# Antibody mutations against a DUF4160 protein

An arginine, long and positively charged, sits on a helix beside a patch of greasy side chains and a loop bearing an aspartate. This site belongs to a DUF4160 domain-containing protein from Pseudomonadota, and the binder is an antibody Fv.

Target sequence: MPTIVKLGNIAIRMFANDHNPPHFHIVSGKQQMSVLLSDFSPLVGSMNRKSLAIALEWAAQNKGRLNDEWQRLNP

Starting design: VH: QVQLVQSGAEMKKPGASVKVSCKASGYDIFFENIHWVRQAPGQGLEWMGWIQTPISLTNYAQKFQDWVTMTRDTSINTAYMELRLRSDDTAVYYCARYELLGRVLVLADWGQGTLVTVSS VL: DIQMTQSPSFLSASVGDRVTITCRASQGIKKNLAWYQQKPGKAPKLLIYAASSLDRGVPSRFGGSGSGTEFTLTISSLQPEDFATYYCQQYYSQPLTFGPGTKVEIK

Modelled complex:
């Protein structure tokens, strides 16, 4: 699972050959949450409030990069 | 049990604003997007947009872009939709949230609706 | 934007009838379609998601089918509580859009 970015102890990752809809993963220590790319709705897992906010702040500023990575990994 | 409870009906004049509240119980709105959908009397459903709660990101339907403001107060588990009213904005306004069904997110939990009547 | 249409706009039927409602999308949405039932003064109630999957607690007389641009909702034997307005809704892309509705009334 490629790591798209590391934000201190937080990683944003994306699977190749995954199923729709487009989504990414937030990892912080033992916590992991998958998040819908289109509107950042949580799908599966759990995440503390602070890590979730940090990850989503980055994702909002880098949505184009995340969309490009999804297309590359899930053609 | 998840519930979305909305504020009561409002009567307003054109040019005024209305702020409809949507209080959630049974879950923490910090982790959810809240959608707003309206329905004019005798008409169909019209999606207005959503607020993404962790960072207050919003996405408004183009029609509402200059008229609506969506906010939230996570300390009281409440989302808000504020609309600068025109004469054709009489409608029932609903808040709604996604439910994960299988692998898809679908608007399944709806508030009871708030009637906003705009009359001169 | 993806425009949704429904036919018929209005349908008069008797208890026990088979009812079919059609929904069309202006472009392909795969199976990203939901059906809602709405009674007067009430919020919409989800019936079907993913074009054909019944939501929990929905009676088996409701069925959905379709993919791409054309979808149907079927009620195999209409019951008194089924007189309502039915909306399709696509969630393939935002903005989320609804069909204009099909009102089913007692004959």
């Amino acid at each position: 699972m490629p790591t798209i970015v590391k934000l201190g102890n937080i990683a944003i990752r994306m699977f190749a050959n995954d199923h729709n809809p487009p989504h990414f993963h937030i990892v912080s220590g033992k916590q992991q949450m998958s998040v819908l790319l289109s509107d950042f709705s949580p799908l599966v897992g759990s995440m503390n409030r602070k890590s979730l906010a940090i990850a989503l702040e980055w994702a909002a500023q880098n949505k184009g990069r995340l969309n490009d990575e999804w297309q590359r990994l899930n053609p | 049990q998840v519930q979305l409870v909305q504020s009561g009906a409002e009567m307003k004049k054109p040019g005024a604003s209305v702020k409809v509240s949507c209080k959630a119980s049974g879950y923490d709105i910090f982790f959810e997007n809240i959608h707003w959908v309206r329905q004019a009397p005798g008409q169909g459903l019209e999606w207005m947009g959503w607020i993404q709660t962790p960072i207050s990101l919003t996405n408004y339907a183009q029609k509402f872009q200059d008229w609506v403001t969506m906010t939230r107060d996570t300390s009281i588990n409440t989302a808000y939709m504020e609309l600068r009213l025109r004469s054709d904005d009489t409608a029932v306004y609903y808040c709604a949230r996604y439910e994960l069904l299988g692998r898809v997110l679908v608007l399944a939990d709806w508030g009871q609706g708030t009637l906003v009547t705009v009359s001169s | 934007d993806i425009q949704m249409t429904q036919s018929p706009s209005f349908l008069s039927a008797s208890v026990g009838d088979r009812v079919t409602i059609t929904c069309r999308a202006s472009q392909g949405i795969k199976k990203n379609l939901a059906w809602y039932q709405q009674k007067p003064g009430k919020a919409p109630k989800l019936l079907i998601y993913a074009a054909s999957s019944l939501d929990r607690g929905v009676p088996s007389r409701f069925g959905g089918s379709g993919s791409g641009t054309e979808f149907t909702l079927t009620i195999s034997s209409l019951q008194p509580e089924d007189f309502a307005t039915y909306y399709c809704q696509q969630y393939y892309s935002q903005p989320l859009t609804f069909g204009p509705g099909t009102k089913v009334e007692i004959k």

All structures and outcomes here come from computer prediction, and none is measured in an assay. Each step mutates the template, the best design so far, and is compared with it. Binder residues are marked heavy or light, and numbering is sequential along each chain.

## Heavy Phe30Ser/Leu100Ile

Heavy Phe30, in CDR-H1, rests against target Arg49, and heavy Leu100, in CDR-H3, meets target Leu43. What is the expected binding outcome of Phe30Ser/Leu100Ile?

Probably much weaker binding, so the template stays. The antibody can no longer be placed reliably on the target. Serine removes a broad ring and isoleucine branches closer to the backbone; either could be responsible.

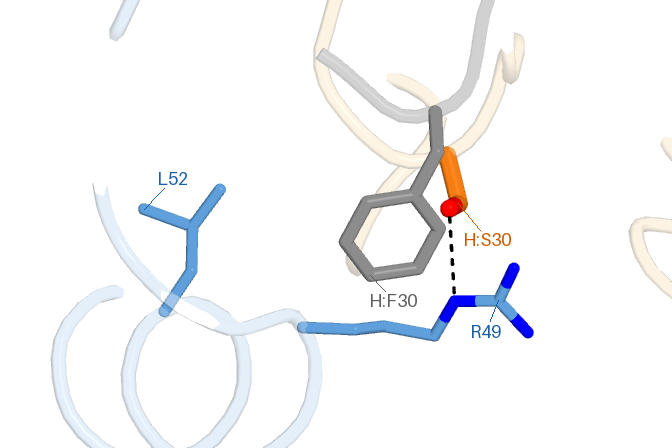
Heavy Phe30Ser near target Arg49 and Leu52, with the old side chain gray, the new one orange and target residues blue. Dashes in these pictures mark polar contacts in a single prediction; only those that persist from model to model count as bonds in the text.

## Light Asp55His/Tyr92Asn

Neither light Asp55, in CDR-L2, nor light Tyr92, in CDR-L3, keeps a steady contact with the target. Does the model suggest that Asp55His/Tyr92Asn makes the binder stick better?

Yes, predicted binding improves, and both mutations enter the template. The new residues also lack steady target contacts, so the interface does not explain the gain, and neither can be credited alone.

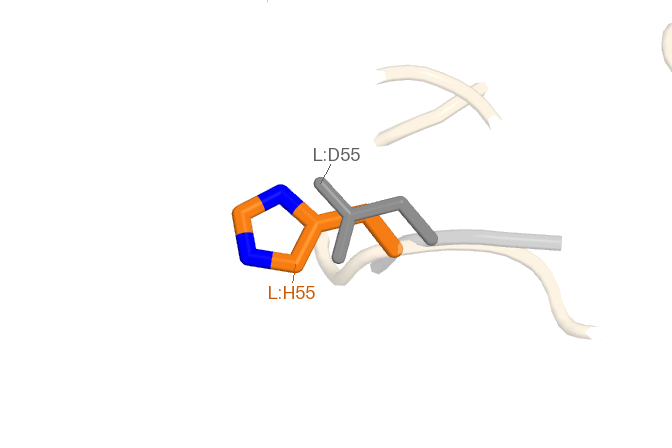
Light Asp55His, with no target residue near enough to be drawn.

## Heavy Phe31Tyr

Heavy Phe31, in CDR-H1, lies against target Arg49 and Leu52. How does Phe31Tyr change predicted affinity?

It probably leaves it about unchanged, and phenylalanine stays. Tyrosine keeps the Leu52 contact and hydrogen-bonds to the backbone of target Met47, but no longer leans on Arg49. The gain and loss may cancel.

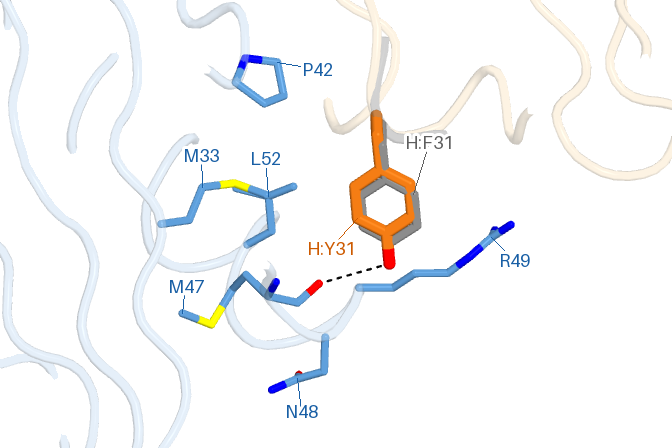
Heavy Phe31Tyr among target Met33, Pro42, Met47, Asn48, Arg49 and Leu52.

## Heavy Glu99Thr

Heavy Glu99, in CDR-H3, has no lasting contact with the target. Does Glu99Thr strengthen the binder's modelled hold?

Yes, predicted binding strengthens, and Thr99 joins the template. Threonine makes no lasting contact either, but other residues shift. Heavy Glu32 now meets target Pro42, while heavy Asn33 loses its hydrogen bond to target Ser41 and heavy Leu105 leaves target Leu43. The benefit seems indirect, perhaps from reshaping the loop or removing a negative charge.

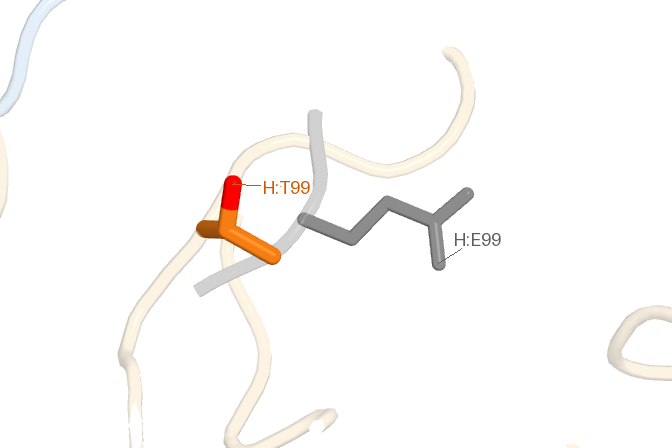
Heavy Glu99Thr, with no target residue close enough to show.

## Heavy Asn33Gln/Ile55Leu

Heavy Asn33, in CDR-H1, hydrogen-bonds to the backbone of target Asp39. Heavy Ile55, in CDR-H2, sits on the target helix at Ala53, Leu56 and Glu57. What binding outcome is expected from Asn33Gln/Ile55Leu?

Probably a large loss, and the pair is dropped. Gln33 still hydrogen-bonds to Asp39, while Leu55 trades Ala53 for target Phe40. Heavy Phe31 regains target Arg49, but heavy Glu32 leaves target Pro42 and heavy Gln52 leaves Phe40. These mild-looking changes in length and branching may together upset a close fit.

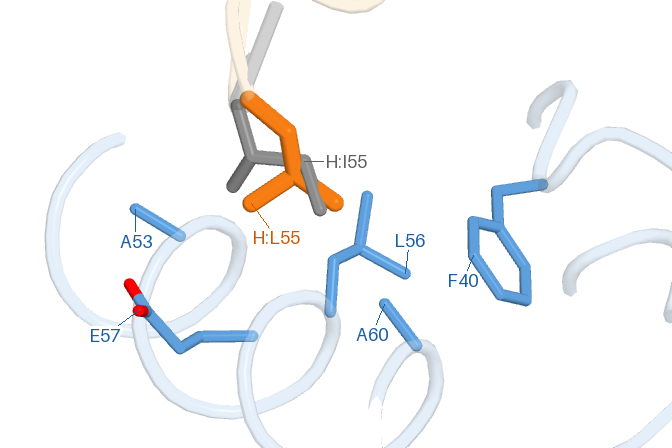
Heavy Ile55Leu beside target Phe40, Ala53, Leu56, Glu57 and Ala60.

## Heavy Gln52Asp/Leu100Arg

Heavy Gln52, in CDR-H2, touches target Phe40, and heavy Leu100 touches target Leu43. Should we expect Gln52Asp/Leu100Arg to make the binder stick better?

No, predicted binding is far worse, and the template is kept. Both contacts survive, Arg100 adds a hydrogen bond to the Leu43 backbone, and heavy Ile55 reaches Phe40, though heavy Glu32 loses target Pro42. Each mutation puts a charge against a hydrophobic residue, where shedding water is likely costly. Their separate effects are unknown.

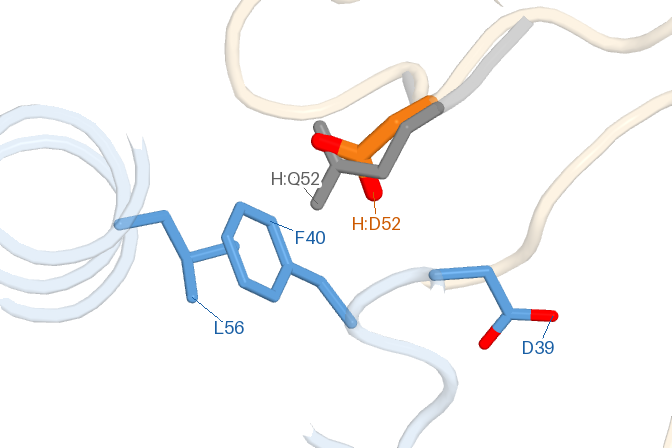
Heavy Gln52Asp near target Asp39, Phe40 and Leu56.

## Heavy Phe31Leu

In the current template, heavy Phe31 rests on target Leu52. What does Phe31Leu do to computed affinity?

It probably lowers it, so phenylalanine stays. Leucine only grazes target Pro42 and Leu52, and heavy Pro54 also loses its contact with Leu52. Hydrophobicity alone seems insufficient: the position appears to need the reach of an aromatic ring.

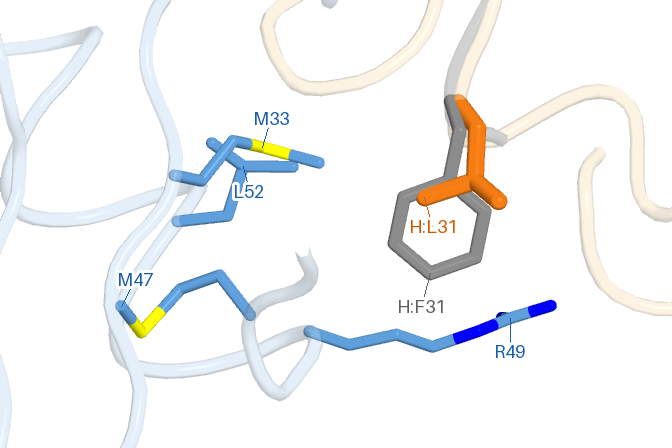
Heavy Phe31Leu among target Met33, Met47, Arg49 and Leu52.

## Heavy Phe31Tyr/Glu32His

Heavy Phe31 contacts target Leu52, and its neighbour Glu32 lies against target Pro42. Is Phe31Tyr/Glu32His predicted to strengthen the hold?

No, modelled binding gets weaker, and neither mutation is kept. Tyr31 touches target Arg49 and Leu52 and hydrogen-bonds to the backbones of target Met47 and Arg49. Heavy Phe30 gains Leu52, and heavy Asn33 regains its bond to target Ser41. His32, however, has no steady partner. Since Tyr31 alone is neutral in an earlier template, replacing Glu32 is the likelier cause.

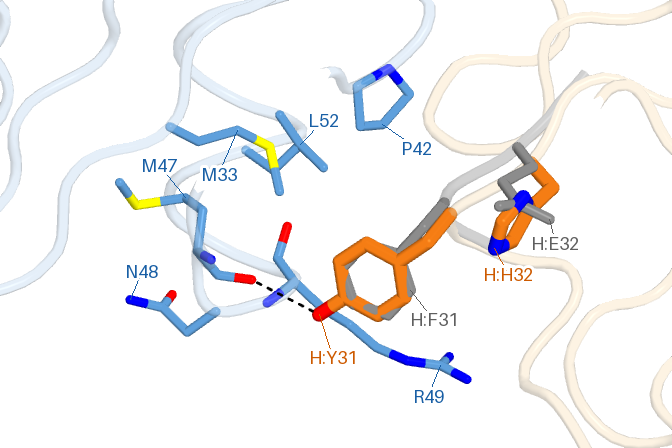
Heavy Phe31Tyr/Glu32His with target Met33, Pro42, Met47, Asn48, Arg49 and Leu52.

## Heavy Phe31Ser/Leu57Tyr

Heavy Phe31 sits on target Leu52, while heavy Leu57, in CDR-H2, sits on target Phe40. What is the expected outcome of Phe31Ser/Leu57Tyr?

Probably diminished binding, leaving the template as it is. Tyr57 keeps Phe40, reaches target Ala60 and hydrogen-bonds to target Lys63, and heavy Phe30 gains Leu52. Ser31 merely brushes target Met33, Phe40, Pro42 and Leu52. Losing the ring is a plausible cause, as with Leu31, but the effect of Tyr57 alone remains unknown.

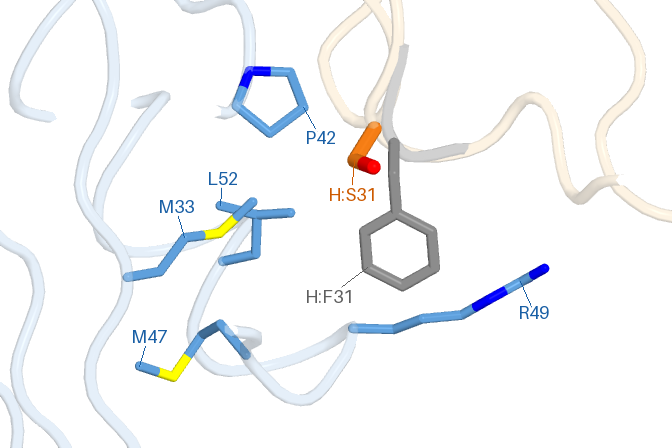
Heavy Phe31Ser among target Met33, Pro42, Met47, Arg49 and Leu52.

## Heavy Phe30Glu

The ring of heavy Phe30 lies along target Arg49. Would Phe30Glu make the binder stick better in the model?

No, predicted binding becomes much worse, and the mutation is discarded. Glutamate stays against Arg49 and even forms a salt bridge with it. An exposed charge pair may be worth less than an aromatic face against arginine, especially with heavy Asp28 already supplying a negative partner. That reading also fits the earlier loss involving Ser30.

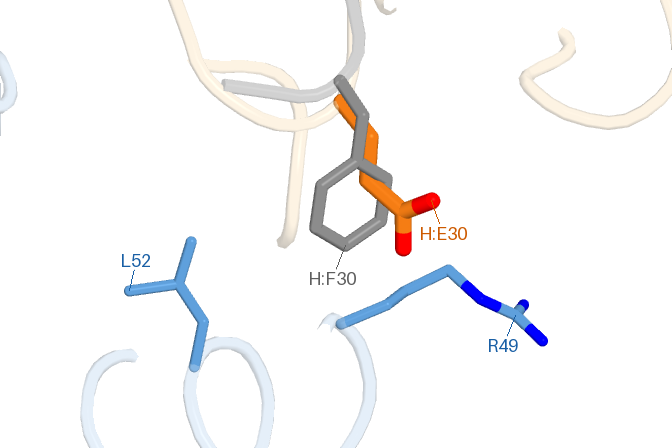
Heavy Phe30Glu beside target Arg49 and Leu52.

## Heavy Asp28Ser/Tyr98Leu

Heavy Asp28, in CDR-H1, forms a salt bridge with target Arg49. Heavy Tyr98, in CDR-H3, now only skims target Asp39 and Ser41. How is Asp28Ser/Tyr98Leu expected to change affinity?

It probably lowers it sharply, and the template stands. The prediction no longer settles on a trustworthy arrangement of the complex. Serine cannot form the salt bridge, and leucine lacks tyrosine's ring and hydroxyl, so either change might matter.

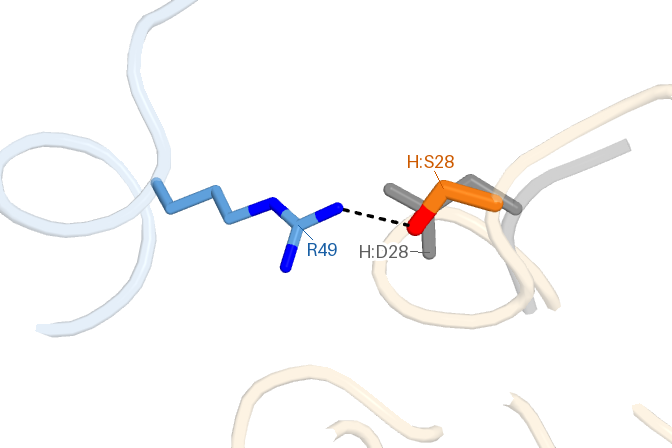
Heavy Asp28Ser next to target Arg49.

## Heavy Leu100Met

Heavy Leu100 makes a hydrophobic contact with target Leu43. Does Leu100Met strengthen the predicted hold?

No, modelled binding stays roughly where it is, and leucine remains. Methionine keeps the contact, and heavy Leu105 returns to Leu43. A flexible, uncharged side chain of similar size seems able to do leucine's job, whereas Ile100 and Arg100 appear only in pairs that fare badly.

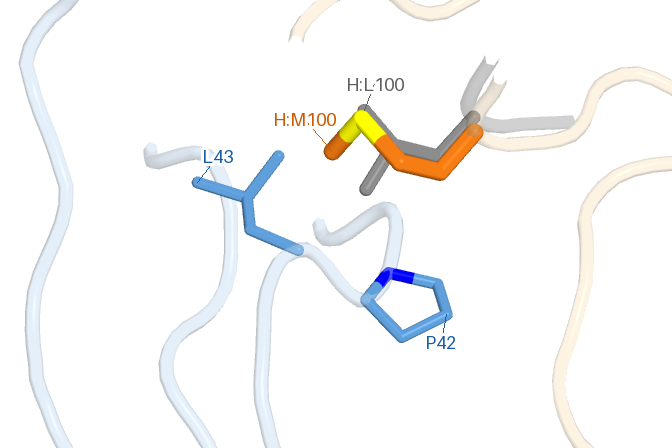
Heavy Leu100Met beside target Pro42 and Leu43.

## Heavy Tyr98Ser

Heavy Tyr98 makes only glancing contact with target Asp39 and Ser41. What binding outcome should we expect from Tyr98Ser?

Probably greatly diminished binding, so tyrosine stays. The position of the antibody on the target becomes uncertain. Such faint contacts do not explain so large a loss; the ring may instead support the binding loops. Its removal could also account for the result of Asp28Ser/Tyr98Leu.

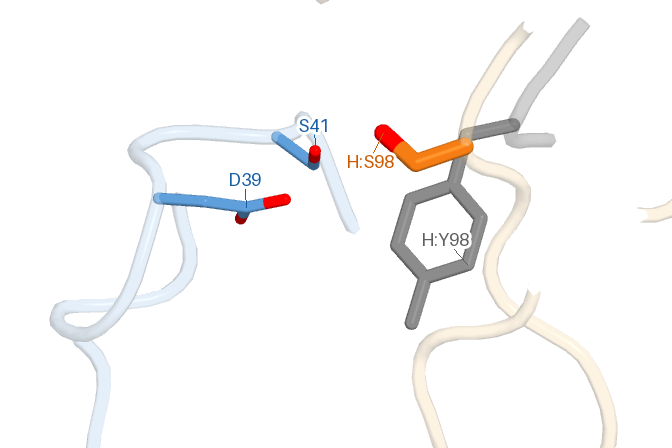
Heavy Tyr98Ser near target Asp39 and Ser41.

## Heavy Asn33Leu

Heavy Asn33 hydrogen-bonds to the backbone of target Asp39. Is Asn33Leu predicted to make the binder stick better?

No, computed binding is about the same, and asparagine is retained. Leucine gives up the hydrogen bond and nestles against Asp39 and target Ser41. The two side chains have similar shapes, so fit may matter more than polarity here, which would also square with the loss involving the longer Gln33.

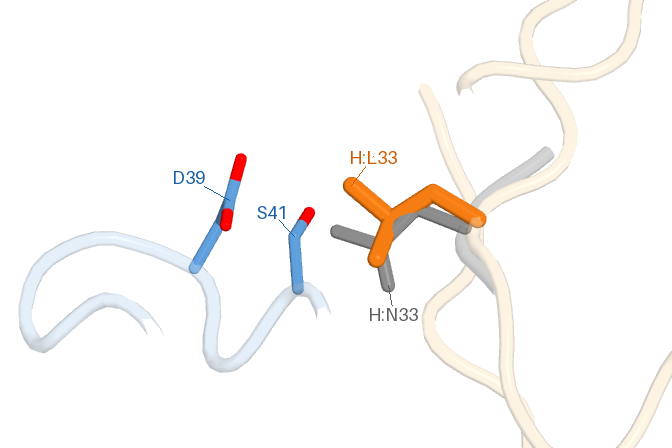
Heavy Asn33Leu against target Asp39 and Ser41.

## Heavy Ile55Leu

Heavy Ile55 spans target Ala53, Leu56 and Glu57. How does Ile55Leu by itself change predicted affinity?

It probably lowers it, and isoleucine stays. Leucine keeps Leu56 and Glu57 but loses Ala53. Heavy Pro54 also leaves target Leu52, though heavy Leu105 regains target Leu43. Isoleucine's branch near the backbone seems to suit this helix better. The loss is smaller than with Asn33Gln/Ile55Leu, suggesting that Gln33 adds a cost there.

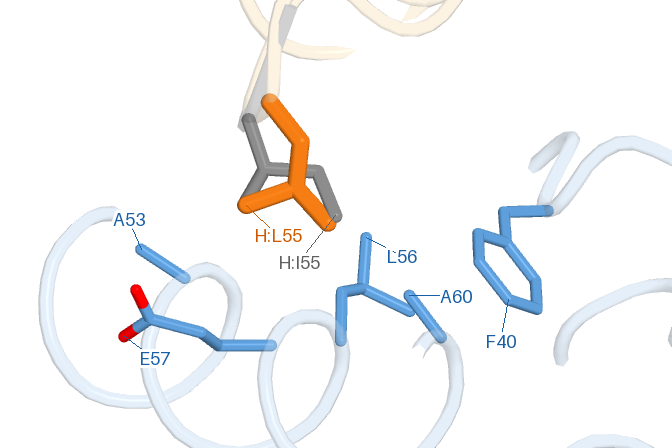
Heavy Ile55Leu with target Phe40, Ala53, Leu56, Glu57 and Ala60.

## Heavy Phe31Tyr/Pro54Ala

Heavy Phe31 touches target Leu52, and heavy Pro54, in CDR-H2, rests on target Leu52 and Leu56. Does Phe31Tyr/Pro54Ala strengthen the modelled hold?

Yes, predicted binding is stronger, and both mutations enter the template. Tyr31 lies against target Met33 and Leu52 and hydrogen-bonds to the backbone of target Met47. Ala54 hardly reaches Leu56, but heavy Phe30 gains Leu52 and heavy Ile55 gains target Phe40. Replacing the rigid proline may let its neighbours settle closer. Ala54 is never tried alone, so the credit belongs to the pair.

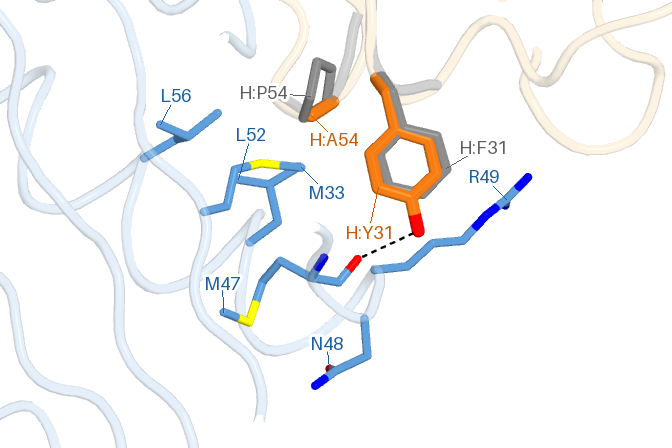
Heavy Phe31Tyr/Pro54Ala among target Met33, Met47, Asn48, Arg49, Leu52 and Leu56.

## The resulting design

The best design overall carries heavy Phe31Tyr/Pro54Ala/Glu99Thr and light Asp55His/Tyr92Asn. It is predicted to bind far better than the starting design, with a confidently modelled interface.

Final design: VH: QVQLVQSGAEMKKPGASVKVSCKASGYDIFYENIHWVRQAPGQGLEWMGWIQTAISLTNYAQKFQDWVTMTRDTSINTAYMELRLRSDDTAVYYCARYTLLGRVLVLADWGQGTLVTVSS VL: DIQMTQSPSFLSASVGDRVTITCRASQGIKKNLAWYQQKPGKAPKLLIYAASSLHRGVPSRFGGSGSGTEFTLTISSLQPEDFATYYCQQYNSQPLTFGPGTKVEIK

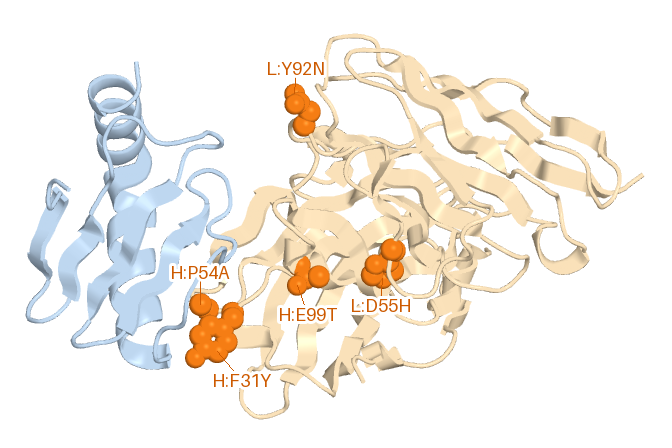
The whole final complex, with the target pale blue, the binder pale orange and side chains that differ from the start as orange spheres.

## What this target wants from a binder

Around target Arg49 and Leu52, the predictions favor aromatic rings at heavy 30 and 31, with tyrosine at 31 when paired with Ala54. Heavy Asp28 supplies a salt bridge and heavy Glu32 meets target Pro42, though neither is tested alone.

On the target helix from Ala53 to Glu57, they favor isoleucine over leucine at heavy 55. That residue joins heavy Gln52 and Leu57 around target Phe40. Target Asp39 meets heavy Trp50 and heavy 33, where asparagine or leucine serves, and target Leu43 accepts leucine or methionine at heavy 100. Residues with little or no target contact matter too: the predictions favor heavy Tyr98, heavy Thr99 and the light His55/Asn92 pair.

They argue against replacing the rings at heavy 30, 31 or 98 with smaller side chains and, less certainly, against placing charges on target Phe40 and Leu43. In these models, a new hydrogen bond or salt bridge is no guarantee of a gain, particularly when it costs a well-fitting hydrophobic contact.